# Sequence variants of a nanobody against an AbiEii toxin

## The starting design

The starting design was a 126-residue nanobody (VHH) modelled against the nucleotidyl transferase AbiEii toxin of a type IV toxin-antitoxin system from Microbacteriaceae. It sat on a largely helical patch of the target, which it reached with all three complementarity-determining regions (CDRs). All structures and binding outcomes described here were computed, and none was measured in an experiment.

Target sequence: MTDTLHLDDTRTLADLRVYLQRAARIDDKAVRLIAGGGTLAAYAPVLYRRGLLDQSPTILGLRTFRAAPIDVFDRTVTPQSMVERIAALDGGERTDIRLTEKDEQAPWSGVSAPRDGWEKIALIDSVLLEHIAREGAAEIAEALPTNAGDHIVHNVRSAVWSRPVGESPLPGGAAFAAVGLGFLGQPEEIPLYRTANWLRLSSQRGHLLVKL

Starting nanobody sequence: AVQLQASGGGFVQPGGSLRLSCAASGFDLRNYGMGWFRQAPGKEREFVSAINMVMPKTYYADSVKGRFTISRDNSKNTVYLQMNSLRAEDTATYYCARSSSGMLEKLLRAGGYDVWGQGTQVTVSS

In silico complex, binder last:
């Protein structure tokens, strides 16, 4: 049995397509799509541990979309496969998308943020987030050797993205993701929340979830 | 607290060697670029050497190239400066610092560093 996603209209379909395209630019291996209660939650990985000794924080983007209440699933798919399926509907009236039959393997897909206990600990200037994202990306590009393997790429990204934003505990990778996933707009202060070893940076357009 | 503790300075004859250490606490040294600067009396603080993060490239002022070697030991969260073939003009207080960014343009300037150690005196004299 293949799951099908039913979106309200073509605007929602287009918004999902754009979000998944942004997610693919960050990590093209997998996104997690969870449907229930009339909502689709789309989780995009930014950084995660690549082994038992890896101390990298886990950084996930989360954006929600309206979906049919009948849609109930928890699937891990490549973002490009969804983008292509949405593109195939372009110019038509259909807003239902059949998911792939097989899930992708993703080490981060079993990681879930707590639902409760969130306390606001800071307000973070979106201009600072944009600055951190821009400078960190340039630093990674400068540091990577030609033909770097996946392990080296991960280590360089982890080193840069693990540094805190200002005086807060938020890793700079969350700033990068907030920009890259389109969660920022006009200059504003963005609330940061904490519960146990989790952080959540929440804008009107989406959330960054961090497990430290 | 984020701190850097520089040590290993002393008196040495020309042609001698010293090894400076910079122990970091309160942050993971692997995630940052690190630098050594020096300041002689009556002179401005000048760049000596830097090492960037994970796949480290090393950088040296022309005046110390071939004589000084920067390195780090991530298990001890410490950066070192091995100084060989010391000359009288190497006499200075040596400071280690943590970079606010690993970009080369920041590593070469004192203004690219946000945490500084207290310094250790190196005196090269006959």
């Amino acid at each position: 049995m293949t799951d099908t996603l039913h979106l309200d209209d073509t605007r929602t379909l287009a918004d999902l397509r754009v979000y998944l395209q942004r997610a693919a630019r960050i990590d093209d291996k997998a996104v997690r799509l969870i449907a229930g209660g009339g909502t689709l939650a789309a989780y995009a990985p930014v950084l995660y541990r690549r082994g038992l000794l890896d101390q990298s924080p886990t950084i996930l983007g989360l954006r929600t979309f309206r979906a049919a209440p009948i849609d109930v699933f928890d699937r891990t798919v490549t973002p490009q496969s969804m983008v292509e399926r949405i593109a195939a509907l372009d110019g038509g009236e259909r807003t239902d998308i059949r998911l792939t039959e097989k899930d992708e393997q993703a080490p981060w897909s079993g990681v879930s943020a707590p639902r409760d206990g969130w306390e606001k600990i800071a307000l973070i200037d979106s201009v600072l987030l944009e600055h951190i994202a821009r400078e960190g990306a340039a630093e990674i590009a400068e540091a990577l050797p030609t033909n770097a393997g996946d392990h080296i790429v991960h280590n360089v990204r982890s080193a840069v993205w693990s540094r805190p934003v200002g005086e807060s505990p938020l890793p700079g990778g969350a700033a990068f993701a907030a920009v890259g996933l389109g969660f920022l707009g006009q200059p504003e202060e963005i609330p940061l929340y904490r519960t146990a070893n989790w952080l959540r940076l929440s804008s009107q357009r989406g959330h960054l979830l961090v497990k430290l | 607290a984020v701190q850097l503790q520089a040590s290993g300075g002393g008196f040495v004859q020309p042609g001698g060697s010293l090894r400076l250490s910079c122990a970091a606490s309160g942050f993971d040294l692997r995630n940052y670029g690190m630098g050594w600067f020096r300041q002689a009396p009556g002179k401005e603080r000048e760049f000596v050497s830097a090492i960037n993060m994970v796949m480290p490239k090393t950088y040296y002022a022309d005046s110390v190239k071939g004589r000084f070697t920067i390195s780090r030991d991530n298990s001890k969260n410490t950066v070192y400066l091995q100084m060989n073939s010391l000359r009288a003009e190497d006499t200075a207080t040596y400071y280690c610092a943590r970079s606010s960014s690993g970009m080369l343009e920041k590593l070469l300037r004192a203004g690219g560093y946000d945490v500084w150690g207290q310094g250790t005196q190196v005196t090269v004299s006959s």

Residues are numbered sequentially along each chain, without an antibody numbering scheme. In CDR1, Asn31 lay against target Ala159 and made a backbone hydrogen bond to target Arg163, on which the binder's Tyr32 also rested. In CDR2, Met53 contacted target Glu139, Val54 met target Asn155 and Ala159, and Met55 reached target Ile152. In CDR3, Gly102 and Leu104 made backbone hydrogen bonds to target Glu139 and Glu142, respectively, while Met103 lay across both glutamates and target Ala138.

Each candidate was made from the best design so far, called the incumbent, and compared with it.

## Tyr32 to Phe

Mutating Tyr32 to Phe in CDR1 was predicted to weaken binding. The tyrosine had rested against target Arg163, whereas the candidate could not be placed reliably on the target. Phenylalanine keeps the ring and lacks only the hydroxyl, so that group may have mattered, although the starting contacts did not show how.

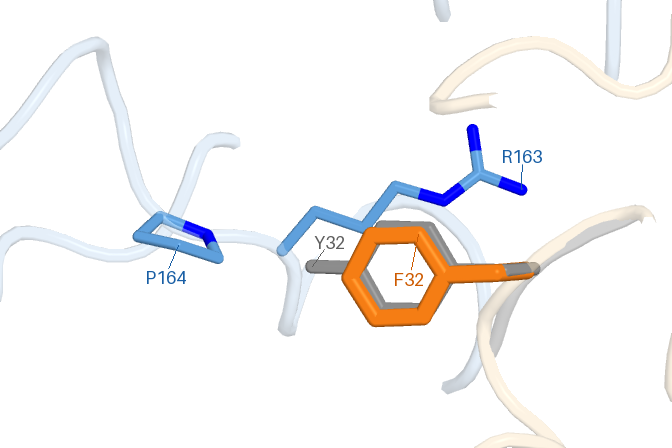
Tyr32 to Phe is shown with the old side chain in gray, the new one in orange, and target Arg163 and Pro164 in blue. Here and below, any dashes link polar atoms that lie close in one sampled model; the description keeps to bonds found in a majority of the models.

## Val54 to Asn

The CDR2 mutation Val54 to Asn was disfavored by the calculation. Valine had sat against target Asn155 and Ala159, and no dependable binding geometry emerged for its replacement. Asparagine is similar in size but polar, and its amide may have been poorly suited to a site where it would shed water without finding hydrogen-bond partners.

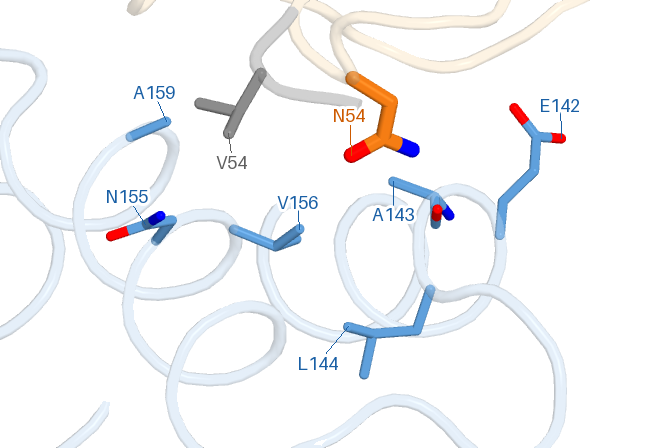
Val54 to Asn is overlaid on the incumbent's pose, near target Ala143, Asn155, Val156 and Ala159.

## Met53 to Trp

With Met53 to Trp in CDR2, predicted affinity fell sharply. The flexible methionine had contacted target Glu139, but the placement of the tryptophan candidate was uncertain. A plausible reading is that the large, rigid indole did not fit between the loop and the target. The starting design remained the incumbent.

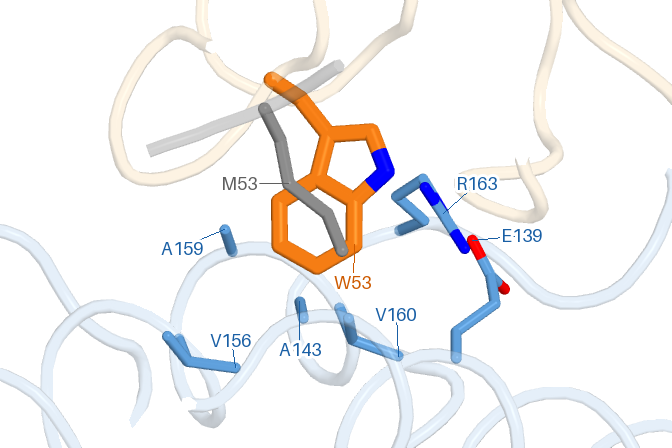
Met53 to Trp is shown among target Glu139, Val156, Ala159, Val160 and Arg163.

## Met103 to Arg

The predicted effect of Met103 to Arg in CDR3 was large and positive. Methionine had lain along target Ala138, Glu139 and Glu142 without offering any charge to this acidic stretch of helix. Arginine kept those contacts and added salt bridges to target Glu135 and Glu142. Its long aliphatic stem could stand in for methionine while its guanidinium group paired with the carboxylates, which probably explains the gain. This candidate became the incumbent.

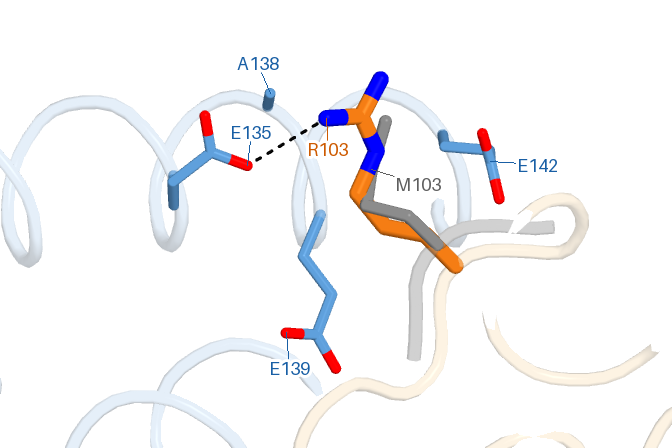
Met103 to Arg is shown with target Glu135, Ala138, Glu139 and Glu142.

## Ser101 to Arg

Ser101 to Arg, in the same loop, was computed to be strongly unfavorable. The serine had only grazed target Glu139 and Arg163, and the arginine candidate gave no trustworthy model of the complex. Despite the nearby glutamates, a long cationic side chain here may have crowded the interface or been repelled by target Arg163.

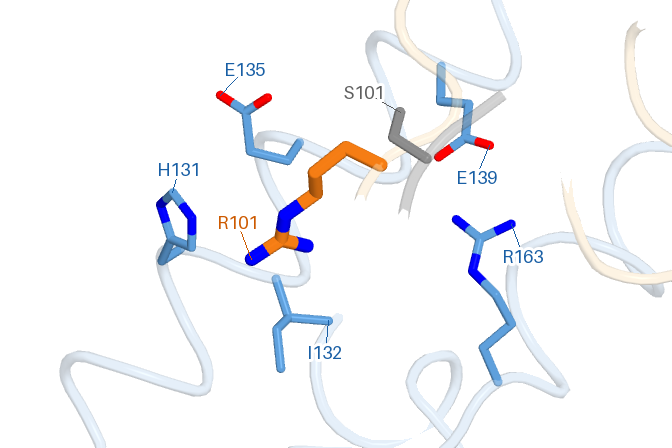
Ser101 to Arg is shown near target Glu135, Glu139 and Arg163.

## Asn31 to Glu

Changing Asn31 to Glu in CDR1 was predicted to weaken binding greatly. In the incumbent, the asparagine leaned on target Arg163 and made a backbone hydrogen bond to it. A glutamate might have been expected to pair with that arginine, but no well-defined complex was obtained. One possibility is that the carboxylate lost its water without reaching a suitable geometry for a salt bridge.

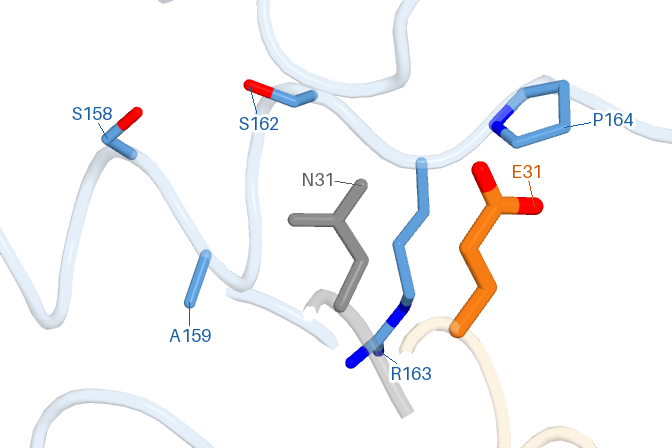
Asn31 to Glu is shown beside target Ala159, Ser162, Arg163 and Pro164.

## Met53 to Ser

Met53 to Ser in CDR2 left predicted affinity essentially unchanged. In this incumbent the methionine made only glancing contact with target Glu139, Ala159 and Arg163, whereas serine formed a hydrogen bond to Arg163. Elsewhere in the binder, Val54 gained contact with target Ala143 and Ser100 gained a backbone hydrogen bond to target Arg163, but Arg103 lost its salt bridge to target Glu142. The gains and the loss may have offset each other, and the incumbent kept Met53.

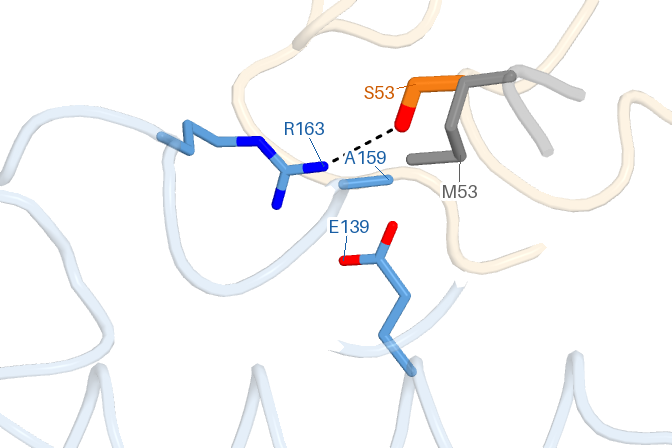
Met53 to Ser is shown with target Glu139, Ala159 and Arg163.

## Gly102 to Leu

The calculation disfavored Gly102 to Leu in CDR3. Leucine preserved the backbone hydrogen bond to target Glu139 and added packing against that residue, and binder Ser100 gained a backbone hydrogen bond to target Arg163. These contacts did not explain the result. Glycine can adopt backbone conformations that are costly for other residues, so the mutation may have strained the loop.

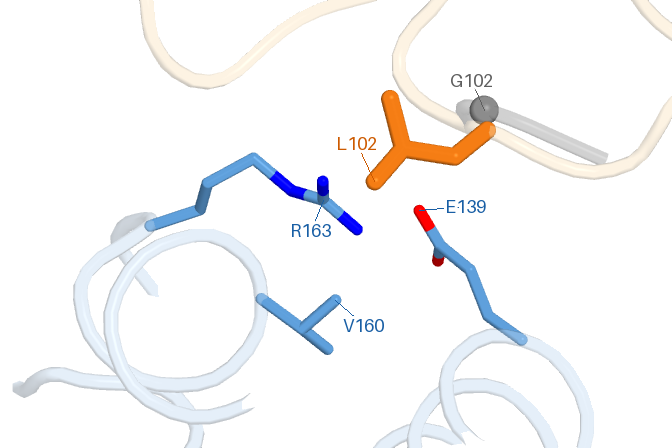
Gly102 to Leu is shown near target Glu139, Val160 and Arg163.

## Met55 to Ile with Leu104 to Ala

Combining Met55 to Ile in CDR2 with Leu104 to Ala in CDR3 had a strongly negative predicted effect. Binder residue 55 moved its contact from target Ile152 to Val156, and Ala104 retained the backbone hydrogen bond to target Glu142. Binder Met53 came to rest on target Arg163, but that arginine lost both its backbone hydrogen bond with binder Asn31 and its contact with binder Tyr32. The loosening of CDR1 could account for the decline, although this candidate could not show which mutation caused it.

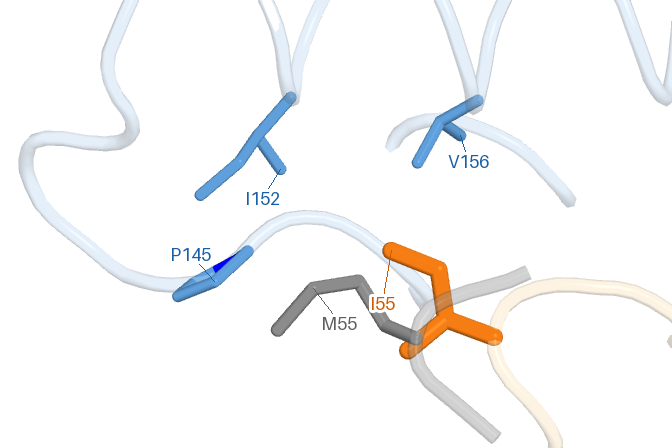
Met55 to Ile is shown with target Pro145, Ile152 and Val156.

## Arg30 to Lys with Met55 to Ile

Combining Arg30 to Lys in CDR1 with Met55 to Ile in CDR2 was predicted to strengthen binding. Binder residue 30 stayed peripheral, with arginine brushing target Gln55 and Ala159 and lysine brushing only Ala159. Where Met55 had reached target Ile152 alone, the branched isoleucine settled against a nonpolar cluster of target Pro145, Ile152 and Val156.

The broader hydrophobic contact is a reasonable explanation, but neither mutation was tested alone. The result also cast suspicion on Leu104 to Ala in the preceding candidate, without isolating it. Lys30 and Ile55 joined Arg103 in the new incumbent.

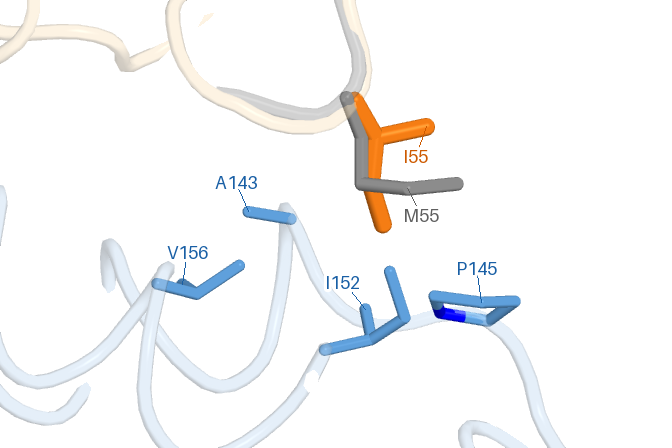
Met55 to Ile is shown among target Ala143, Pro145, Ile152 and Val156.

## Met53 to Tyr with Arg103 to Tyr

When Met53 to Tyr in CDR2 was paired with Arg103 to Tyr in CDR3, predicted affinity fell steeply. Met53 had only skimmed the target, while Arg103 had formed salt bridges with target Glu135 and Glu142 and lain against Ala138 and Glu139. The candidate had no reliable bound arrangement. Neutral tyrosine cannot replace those salt bridges, and a bulky ring at position 53 had already been disfavored with tryptophan, so either mutation or both could have been responsible.

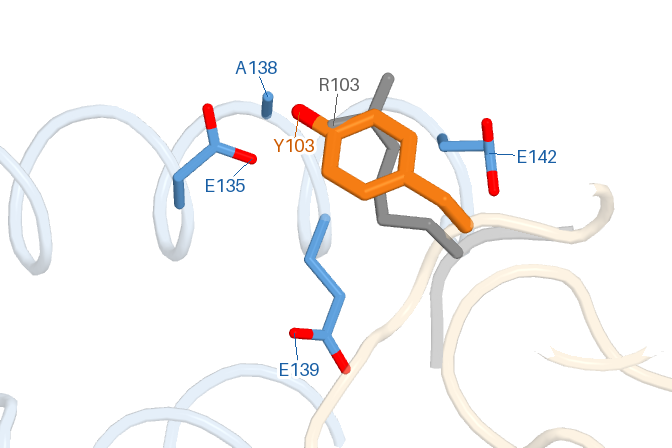
Arg103 to Tyr is overlaid on the incumbent's pose, with target Glu135, Ala138, Glu139 and Glu142.

## Asn31 to Asp

Asn31 to Asp in CDR1 was heavily disfavored by the calculation. The asparagine had contacted target Ala159 and made a backbone hydrogen bond to target Arg163, and the candidate's position on the target was left unresolved. Aspartate has nearly the same shape as asparagine, so this result, together with that for glutamate, pointed to negative charge as the likely liability.

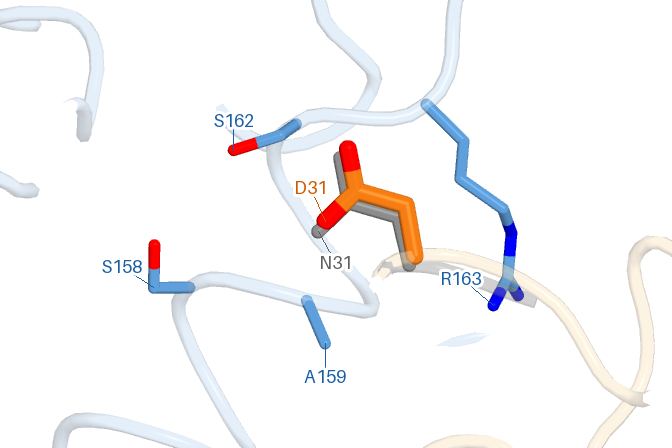
Asn31 to Asp is overlaid on the incumbent's pose, beside target Ser158, Ala159, Ser162 and Arg163.

## Gly102 to His

For Gly102 to His in CDR3, the predicted effect was large and negative. Glycine had made a backbone hydrogen bond to target Glu139, and the histidine candidate yielded no convincing complex. Since leucine had also been disfavored, the loop appeared to depend on the small size or backbone freedom of glycine where it approached the target helix.

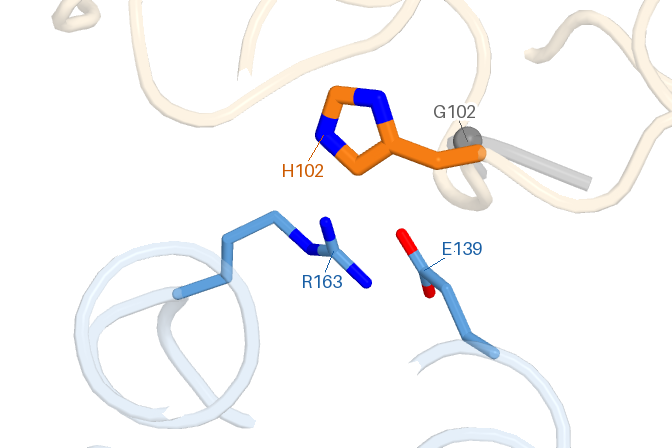
Gly102 to His is shown with target Glu139 and Arg163.

## Tyr32 to Glu

The CDR1 mutation Tyr32 to Glu was computed to be highly unfavorable. It removed the ring that had lain against target Arg163, and the resulting model was too uncertain to assign new contacts. An aromatic ring offers arginine a broad, flat surface, and an opposite charge was apparently no substitute here.

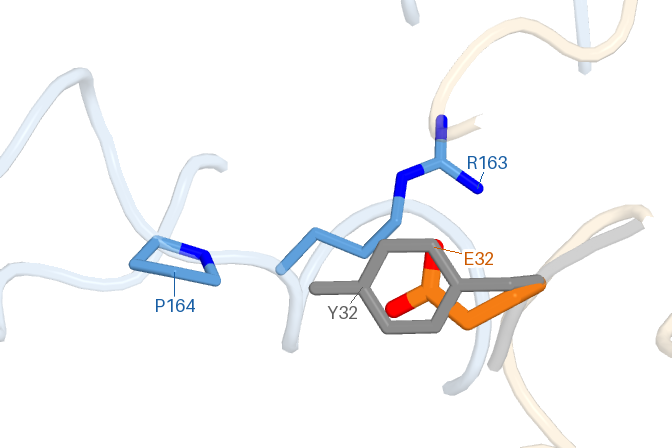
Tyr32 to Glu is overlaid on the incumbent's pose, next to target Arg163 and Pro164.

## Tyr32 to Asp

Tyr32 to Asp was predicted to weaken binding substantially. The shorter acid likewise gave no credible arrangement to replace the tyrosine's contact with target Arg163. Both acids carried large penalties and phenylalanine a more moderate one, although in an earlier incumbent, which suggested that ring and hydroxyl each contributed. Tyr32 was retained.

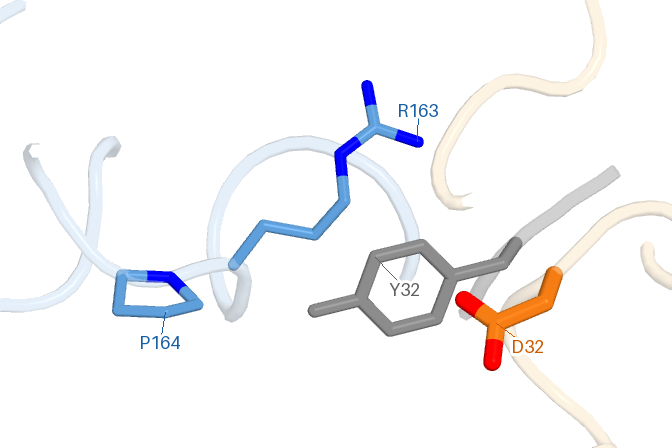
Tyr32 to Asp is shown with target Arg163 and Pro164.

## Asn31 to His

With Asn31 to His in CDR1, predicted affinity rose. Histidine kept the backbone hydrogen bond to target Arg163 and exchanged the contact with Ala159 for packing along target Ser162, Arg163 and Pro164. Its flat, mostly uncharged ring may have covered this end of the helix without the penalty seen for the acidic residues.

Other binder residues shifted as well. Ser100 gained a backbone hydrogen bond to target Arg163, Val54 moved from target Asn155 to Ala159, and Ile55 left target Pro145 and Ile152 for Ala143. Some of the gain may therefore have come from a reseating of the nanobody. His31 was carried forward.

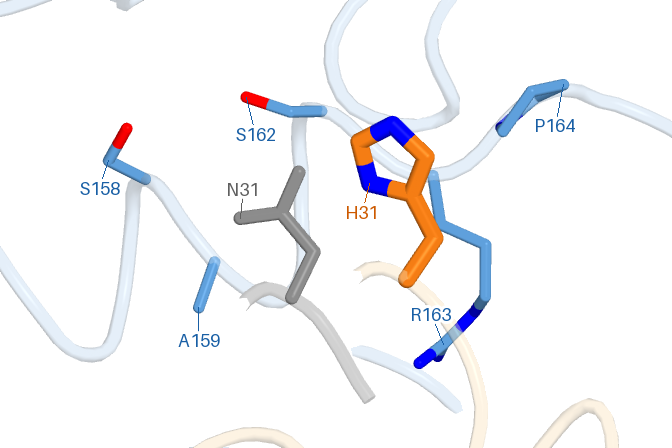
Asn31 to His is shown beside target Ala159, Ser162, Arg163 and Pro164.

## Met53 to Ser in the presence of His31

Met53 to Ser, now made in the incumbent carrying Lys30, His31, Ile55 and Arg103, was favored by the calculation. Methionine had made only marginal contact with target Glu139 and Arg163, and serine again formed a hydrogen bond to Arg163. The same mutation had been neutral earlier, when it was accompanied by the loss of a salt bridge. Its value thus seemed to depend on the intervening mutations, though no single one could be credited. This candidate became the incumbent.

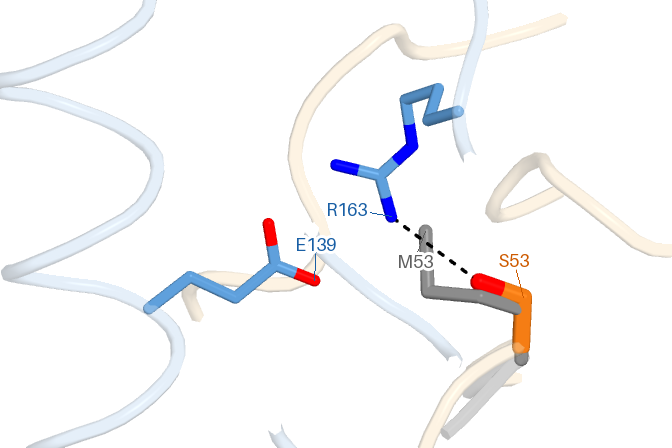
Met53 to Ser is shown with target Glu139 and Arg163.

## The resulting design and what the target favors

The best design overall combined Arg30 to Lys, Asn31 to His, Met53 to Ser, Met55 to Ile and Met103 to Arg. It was strongly favored over the starting design by the calculation, and its interface was predicted with confidence.

Final nanobody sequence: AVQLQASGGGFVQPGGSLRLSCAASGFDLKHYGMGWFRQAPGKEREFVSAINSVIPKTYYADSVKGRFTISRDNSKNTVYLQMNSLRAEDTATYYCARSSSGRLEKLLRAGGYDVWGQGTQVTVSS

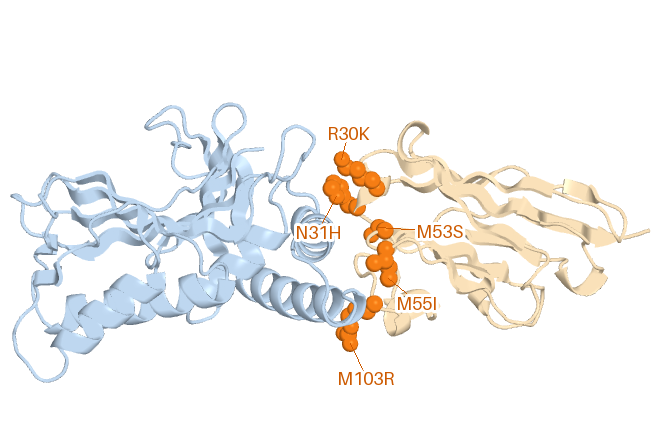
The whole final complex is shown with the target in pale blue, the binder in pale orange, and the side chains that differ from the start as orange spheres.

The predictions favored a binder that surrounded target Arg163 with uncharged rings and hydrogen-bonding groups. His31 and Tyr32 supplied the rings, Ser53 a hydrogen bond, and His31 and Ser100 backbone hydrogen bonds. Along the acidic helix, they favored a long, positive side chain at binder position 103, where arginine paired with target Glu135 and lay over Ala138 and Glu139. Beside it, binder Gly102 and Leu104 held target Glu139 and Glu142 through backbone hydrogen bonds. A compact nonpolar residue suited position 54, where valine met target Val156, Ala159 and Val160. Lys30 and Ile55 were supported only as a pair, and neither was among the main final contacts.

The calculations argued against acidic residues at binder positions 31 and 32, even next to a target arginine, and against removing the Tyr32 hydroxyl. They also disfavored a large aromatic at 53, asparagine at 54, arginine at 101 and bulky replacements for Gly102. Tyrosine at 103 and alanine at 104 appeared only in disfavored double mutants and warrant caution. Overall, the predictions favored positive charge placed specifically at 103, rings at 31 and 32, and small residues at 53, 101 and 102.